# Side-chain swaps in a nanobody designed against UPF0102 protein OO016_04365

The target was the Flavobacteriaceae UPF0102 protein OO016_04365: MGDSYLLGKRGEDAAAKFLQEIGYEIIGRNYRYMKAEIDLIARKGDTLAIVEVKTRTGTPLEKVLDAIHRRKIERLLQAADHFIVSNQLQVNARFDIIWITRDRKGFKLDHIENAFYHF

The starting binder was a 119-residue nanobody (VHH): QLQLVESGGGLVQPGGSLRLSCEASGFTIINYLMYWYRQAPGKQRELVAFIFSERIIFYADSVKGRFTISRDNAKNTVYLQMNSLRPEDTAIYYCAKPDDDSPLDKKYWGKGTPVTVSS

This is the structural model for those sequences.
């Protein structure tokens, strides 16, 4: 795995750090269930954020949103539901996207809360 | 044969309540995002709520705290309890599910049930 793998891993770490800085606790990373993998699971009070992290160079955010398939979202929600039940959590789940773009000036992080409107 | 049948709409005074039902046939609602949308005259359809499980539910800001989505898996039915109704809630309410053949933006729609809120 070359530079794209390392960029992806650093993207997930950056997203986790960002979420922690704004008050979330990271309670799951790379959680797998039924061939779905949730990048980050973060909790703040009664909110559970199911976070998909995308790291891309030069790609507009709207094109990334268009590429996310509804079947992937449903599999992620199935995995999230399993996580909630298995850990006996009392939370309200939300699907978020953290979009990390690298350009010539550095990294930009966009946090899209409640991305369900796009599906 | 796949079918979504909405019922429970009608004429109601402001502050009143209605309970909408969406009975599904031809598929099982478990493990699907099941939606309520509404369309007021001259406006585009807008998302009202969805349910994936009892732990994963969403409400639009305009209805949060007044509407409750639920389901009865044994009856293969999704409900929308609408309390504290306002004239701006006047619309045709549609039940929807994702299309199994997977265009991201396609849903199967019910025929709709009209709701009128007026004195």

The site was largely helical. The binder's CDR2 covered target Leu77, Asp81, Ala93 and Phe116, CDR1 met target Glu74 and Leu77, and CDR3 lay against target Arg70 and Arg71. Numbering is sequential along each chain and follows no antibody scheme.

All structures and binding effects described here were computed, not measured. Each step applied one or more swaps to the running best and was judged against it.

## Step 1: I56L

Binder Ile56, in CDR2, rested against target Leu77, Asp81 and Ala93. In the predictions, I56L seemed unfavorable to binding, and the starting design was kept. The variant could not be placed reliably. Since leucine is an isomer of isoleucine, side-chain shape may have mattered.

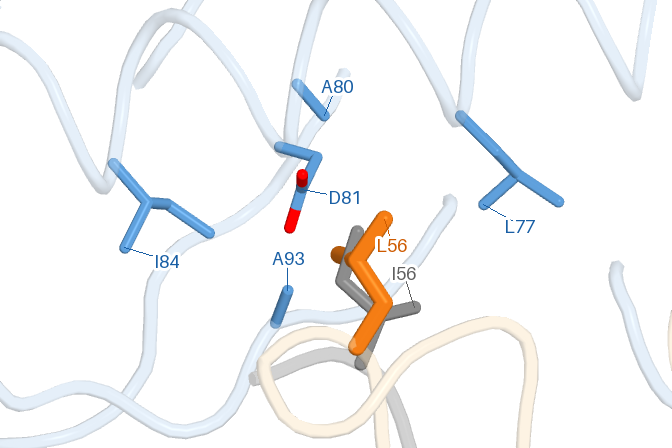
I56L beside target Leu77, Asp81 and Ala93, with the old side chain gray, the new one orange and target residues blue. Here and below, any dashes link polar atoms that lie close in one sampled model; the text goes by what most predictions agree on, which may be fewer bonds.

## Step 2: I56Y + S102E + L104Y

Binder Ile56 changed alongside two CDR3 residues: Ser102, which had no lasting contact, and Leu104, which touched target Ile68, His69 and Arg70. The swaps were predicted to leave the binder holding far less tightly and were dropped. No dependable structure emerged. Crowding by either tyrosine was possible, but no swap could be singled out.

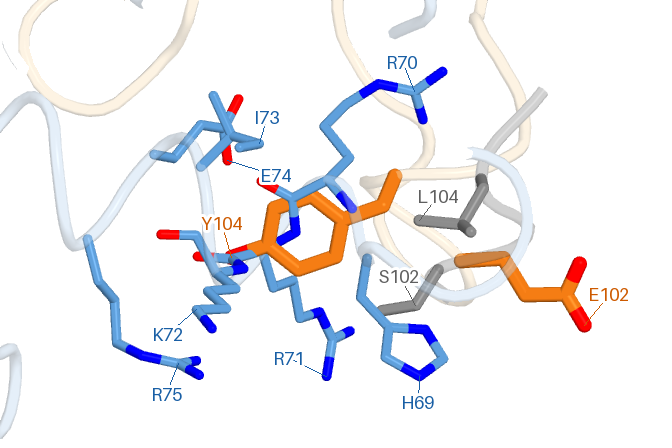
L104Y and S102E, laid onto the earlier pose, near target His69, Arg70 and Arg71.

## Step 3: F50I

F50I replaced a CDR2 ring that leaned on target Phe116. Relative to the running best, predicted affinity was raised, and the swap was carried forward. Ile50 still touched target Phe116, and binder Arg55 gained a backbone-to-backbone hydrogen bond with target Ala93. The smaller hydrophobic side chain may have let CDR2 settle closer.

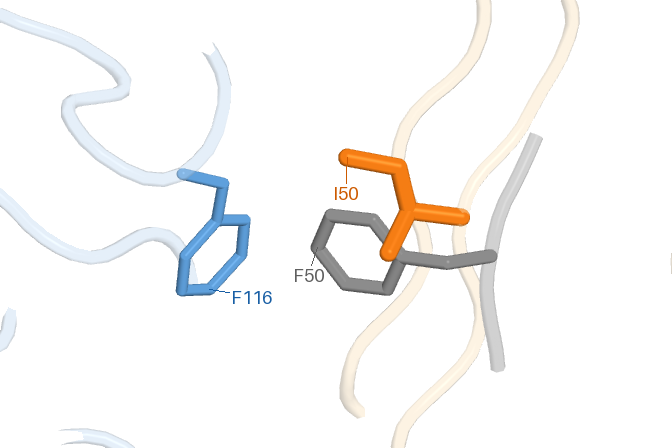
F50I beside target Phe116.

## Step 4: N31H + S53R + R55H

Binder Asn31, in CDR1, grazed target Glu74 and Gln78. In CDR2, Ser53 hydrogen-bonded to target Asp81, while Arg55 formed a salt bridge with that aspartate and touched target Ile84 and Val85. Applied to the running best, these swaps strongly disfavored predicted binding and were discarded. The variant's placement was uncertain. Replacing both polar partners of target Asp81 was a plausible cause.

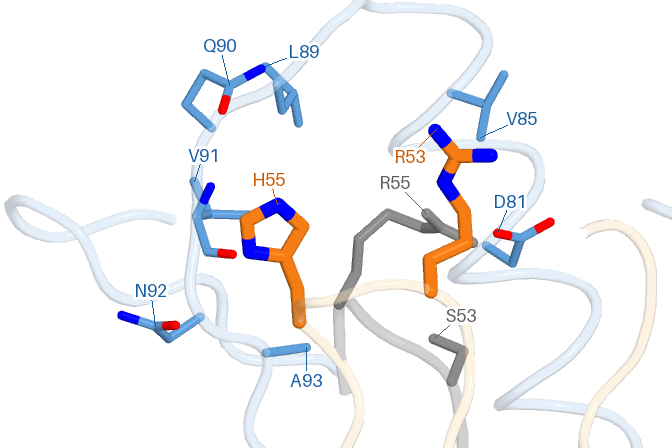
R55H and S53R near target Asp81, Val85 and Ala93.

## Step 5: I56N

Binder Ile56 now touched target Phe116 as well as Leu77, Asp81 and Ala93. When I56N was modeled, the complex was greatly destabilized, so isoleucine stayed. There was no trustworthy pose to inspect, but a polar amide would probably pay to shed water in such a hydrophobic patch.

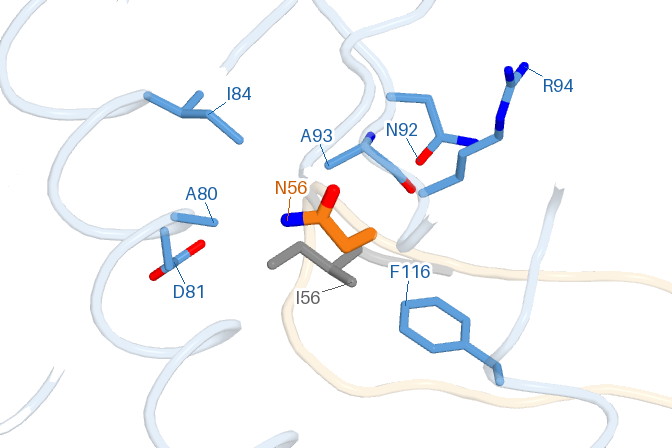
I56N, laid onto the earlier pose, near target Asp81, Ala93 and Phe116.

## Step 6: I50P

This swap put proline where binder Ile50 met target Phe116. The prediction for I50P was much weaker binding, and it was rejected. No clear binding mode was found. Proline lacks a backbone amide hydrogen and restricts the chain, so it may have distorted the strand leading into the CDR2 loop.

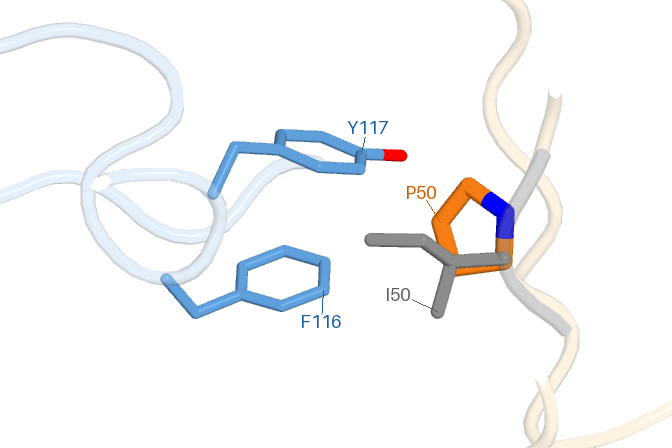
I50P beside target Phe116 and Tyr117.

## Step 7: R55D + F58I + K107W

In CDR2, Arg55 paired with target Asp81, and Phe58 lay on target Asn114, Phe116 and Tyr117. In CDR3, Lys107 hydrogen-bonded to the backbone of target Phe119. Placed in the running best, the three swaps seemed highly unfavorable to computed binding and were not kept. The pose was unresolved. Repulsion between binder Asp55 and target Asp81 may have contributed, as may the other two changes.

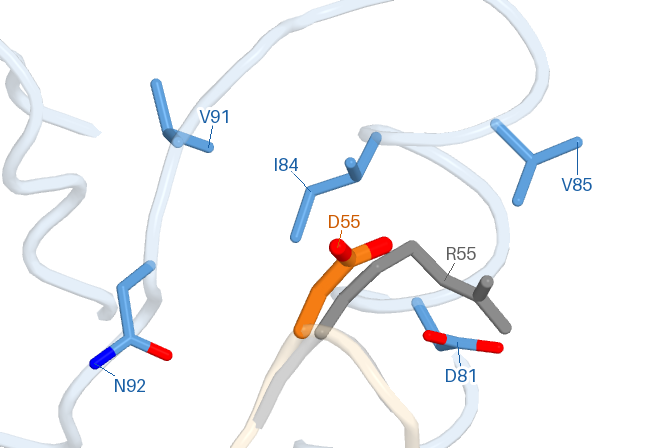
R55D, laid onto the earlier pose, near target Asp81, Ile84 and Val85.

## Step 8: Y35R

Binder Tyr35, in CDR1, hydrogen-bonded to the backbone of target Phe119. Y35R was predicted to leave the binder attached less tightly, and tyrosine was retained. Arg35 preserved the bond but sat close to target Arg70, and binder Lys107 lost its own bond to target Phe119. Crowded positive charges were the likely cost.

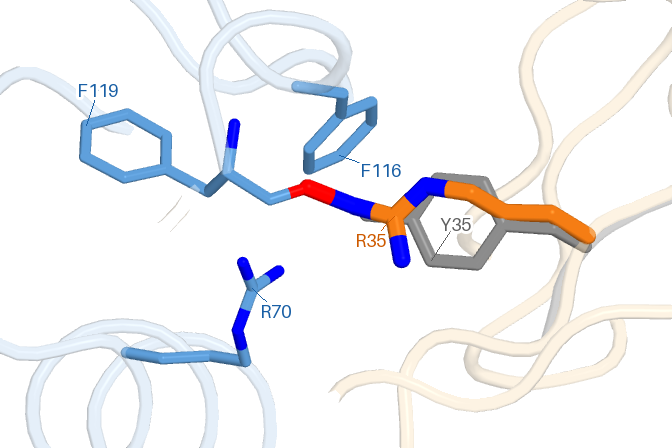
Y35R with target Arg70, Phe116 and Phe119.

## Step 9: R55D + I56F + L104G

These swaps altered binder Arg55, the partner of target Asp81; binder Ile56, on the patch around target Leu77; and binder Leu104, whose backbone bonded to target Arg70. Computed affinity was sharply lowered, and the running best stood. The model could not settle on an arrangement. Charge reversal, added bulk and a more flexible CDR3 were all possible causes.

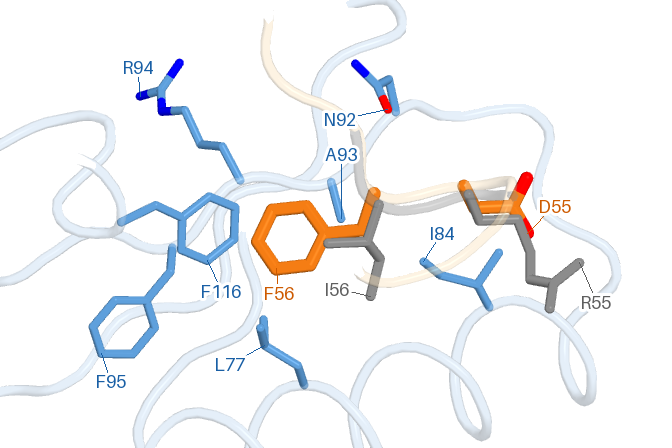
I56F and R55D, laid onto the earlier pose, near target Leu77, Ile84, Ala93 and Phe116.

## Step 10: D105R

Binder Asp105, in CDR3, only brushed target Arg70, His118 and Phe119. Applied to the running best, D105R favored binding in the model and was adopted. Arg105 formed salt bridges with target Glu62 and Asp66, touched target Leu65 and Phe119, and bonded to the backbone of target His118. Binder Tyr37 and Ser102 gained hydrogen bonds, while binder Arg55 and Lys107 lost theirs to target Ala93 and Phe119, respectively. Reaching the acidic pair with a long, positive side chain probably outweighed the losses.

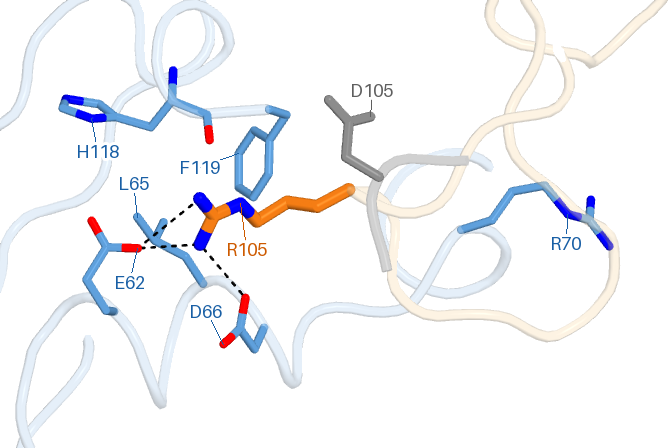
D105R with target Glu62, Leu65, Asp66, His118 and Phe119.

## Step 11: I50L + S102G + L104R

Binder Ile50 touched target Phe116, and the backbone of binder Ser102 bonded to target His69 and Arg70. Binder Leu104 nestled among target Ile68, Arg70, Ile73, Phe116 and Phe119. When the three swaps were modeled, the complex was stabilized, and all were carried forward.

Leu50 kept the contact with target Phe116, and Gly102 made no lasting contact. Arg104 took over the salt bridges to target Glu62 and Asp66, leaving binder Arg105 on target His118. The backbones of binder Arg55 and Ile57 gained bonds to target Ala93 and Asn92, respectively. Adjacent arginines may have covered this region better than one, although no swap was isolated.

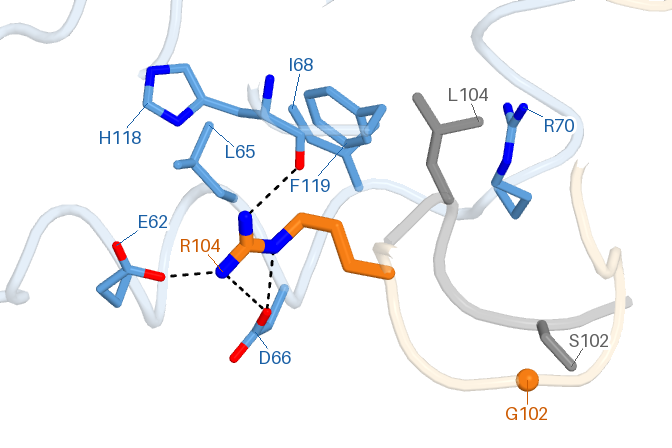
L104R and S102G near target Glu62, Asp66, Arg70 and His118.

## Step 12: L33Y

Binder Leu33, in CDR1, touched target Leu77 and Phe116, and its backbone bonded to target Glu74. Placed in the running best, L33Y seemed unfavorable to predicted binding and was set aside. Tyr33 met target Ile73, Glu74 and Leu77 but lost the backbone bond, and binder Arg55 lost its bond to target Ala93. The larger ring may have nudged the binder out of register.

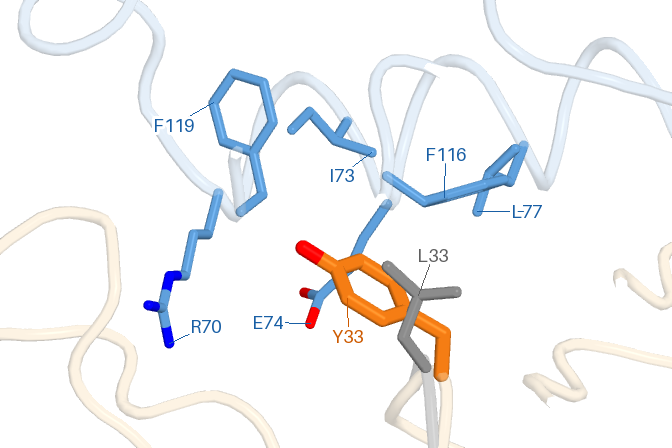
L33Y among target Ile73, Glu74, Leu77 and Phe116.

## Step 13: Y32W + I56L + D100R

Binder Tyr32, in CDR1, skimmed target Glu74, and binder Ile56 touched target Leu77, Ala93 and Phe116. In CDR3, Asp100 lay on target Arg71, near the like charge of target Glu74. The combination was predicted to leave binding far looser and was dropped.

Trp32 stayed peripheral, Leu56 exchanged target Phe116 for Asp81, and Arg100 formed a salt bridge with target Glu74. Binder backbone bonds to target Glu74, Asn92 and Ala93 disappeared, which may have outweighed the new charge pairing. Step 1 suggested that I56L bore part of the cost.

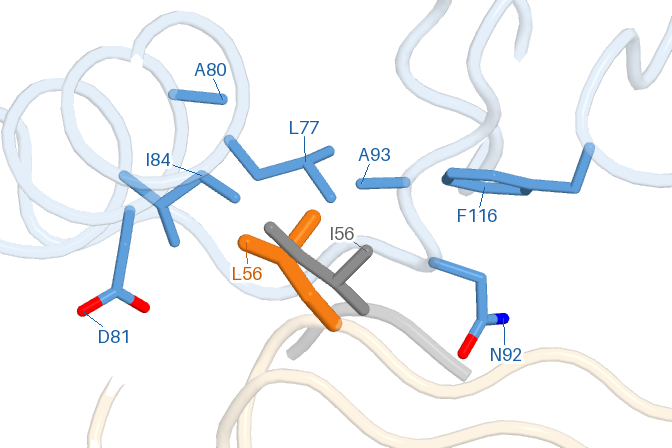
I56L near target Leu77, Asp81, Ala93 and Phe116.

## Step 14: L50F

L50F restored the starting ring where binder Leu50 met target Phe116. Relative to the running best, modeled affinity was lowered, so leucine remained. Phe50 still reached target Phe116, but binder Leu33 lost its backbone bond to target Glu74. Together with step 3, this suggested that an aliphatic side chain fitted the space better.

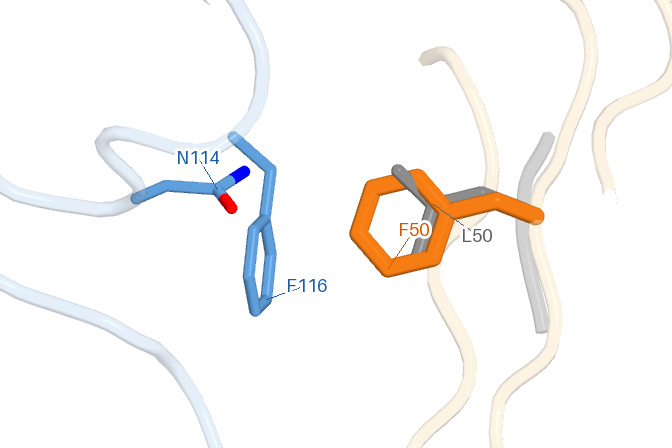
L50F beside target Asn114 and Phe116.

## Step 15: P98E

Binder Pro98, in CDR3, rested on target Arg70. Applied to the running best, P98E disfavored computed binding and was not retained. Glu98 touched that arginine without forming a salt bridge, and binder Tyr35, Leu47 and Arg105 lost interactions with the target's C-terminal residues. A poorly compensated charge may have unsettled this region.

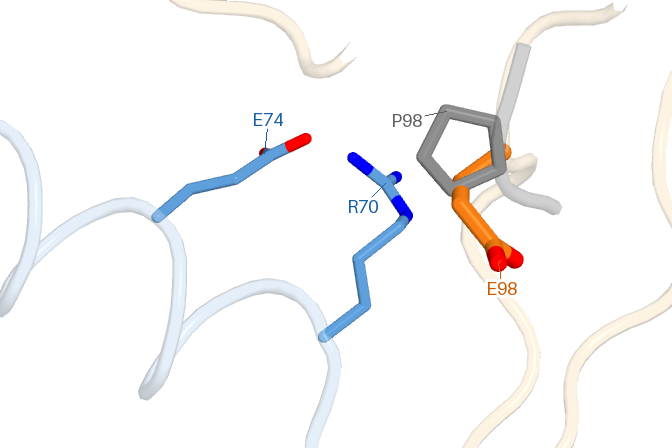
P98E near target Arg70 and Glu74.

## Step 16: Y32R + F58N + P103T

Binder Tyr32 lightly contacted target Glu74, binder Phe58 lay on target Asn114, and Pro103 in CDR3 had no regular partner. When these swaps were modeled, the stability of the complex was essentially unaffected, and the running best stood. Arg32 paired with target Glu74 but approached target Arg70 and Arg71, Asn58 hydrogen-bonded to target Asn114, and Thr103 stayed free. CDR3 gained bonds to target Arg70 and lost others to target His118, so gains and losses may have cancelled.

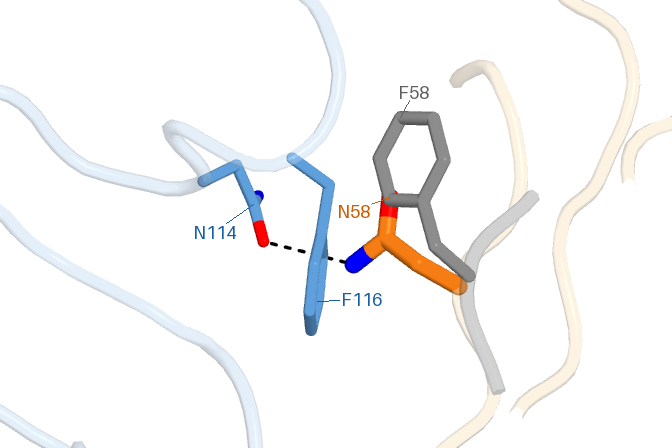
F58N beside target Asn114 and Phe116.

## Step 17: S53K

Binder Ser53 hydrogen-bonded to target Asp81. By prediction, S53K weakened binding to the target, and serine was kept. Lys53 touched the aspartate without a hydrogen bond or salt bridge, and the CDR2 backbone bonds to target Asn92 and Ala93 were lost. Despite its complementary charge, lysine was probably too long for so close a partner.

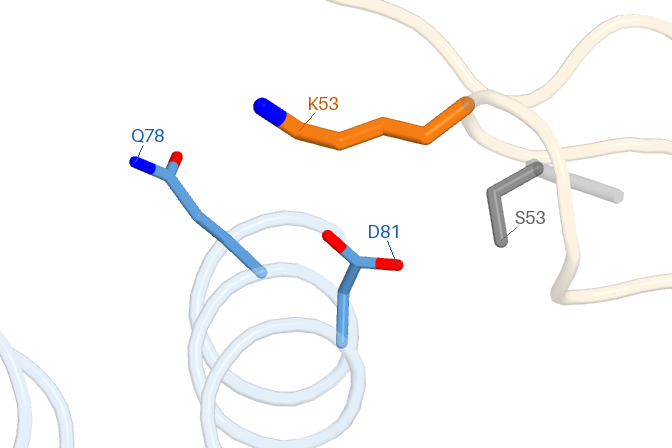
S53K with target Gln78 and Asp81.

## Step 18: R55T

Binder Arg55 paired with target Asp81, lay along target Ile84 and Val85, and bonded through its backbone to target Ala93. In the model, R55T seemed unfavorable to binding, and arginine stayed. Thr55 hydrogen-bonded to target Asp81 and touched target Ile84, but lost the other interactions. It apparently lacked the charge and reach to replace arginine.

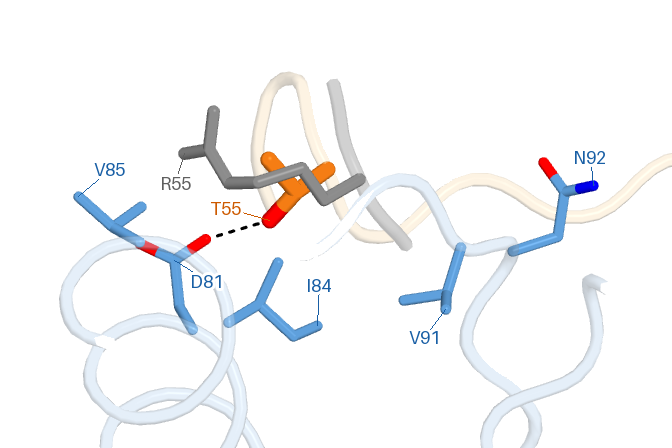
R55T near target Asp81, Ile84 and Val85.

## Step 19: P98N

This swap put a neutral amide where binder Pro98 met target Arg70. P98N was predicted to leave the binder holding about as tightly, and the running best was unchanged. Asn98 kept the same contact. The proline ring thus appeared dispensable, and the penalty in step 15 more likely reflected glutamate's charge or length.

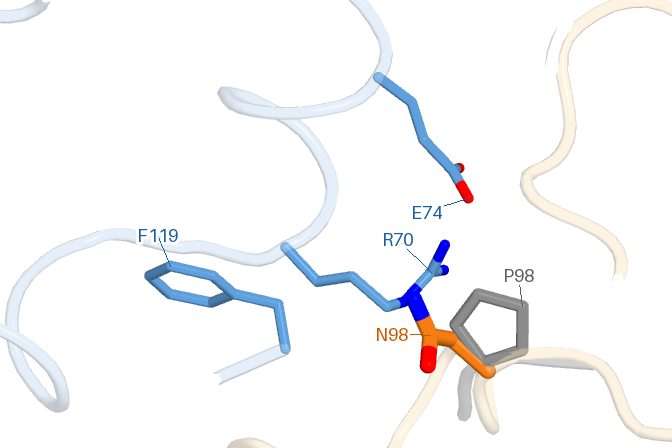
P98N near target Arg70, Glu74 and Phe119.

## The overall best design: F50L + S102G + L104R + D105R

The variant from step 11 ranked highest, with predicted binding far better than that of the start.

Its sequence was: QLQLVESGGGLVQPGGSLRLSCEASGFTIINYLMYWYRQAPGKQRELVALIFSERIIFYADSVKGRFTISRDNAKNTVYLQMNSLRPEDTAIYYCAKPDDDGPRRKKYWGKGTPVTVSS

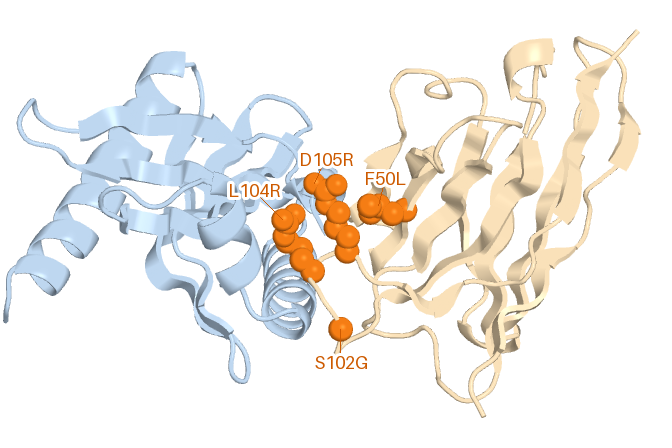
The whole final complex, with the target pale blue, the binder pale orange and the side chains that differ from the start shown as orange spheres.

## What this target wants from a binder

The predictions favored a closely fitted CDR2. Binder position 50 suited leucine or isoleucine against target Phe116, and position 56 suited isoleucine against target Leu77 and Ala93. Target Asp81 was best served by a small hydrogen-bonding residue, binder Ser53, together with a long positive one, binder Arg55. In CDR1, Leu33 and Tyr35 outranked the alternatives tried.

In CDR3, the predictions favored an arginine within reach of target Glu62 and Asp66. Binder Arg105 helped on its own, whereas the support for Arg104 came only from a combined swap. Binder position 98 accepted proline or asparagine, and positions 32, 58 and 103 tolerated one joint change.

The binder swaps that the predictions disfavored were phenylalanine or proline at 50, leucine or asparagine at 56, tyrosine at 33 and threonine at 55. Added charge appeared to help only where it could form a salt bridge: arginine at 35, lysine at 53 and glutamate at 98 formed none, and each lowered predicted affinity.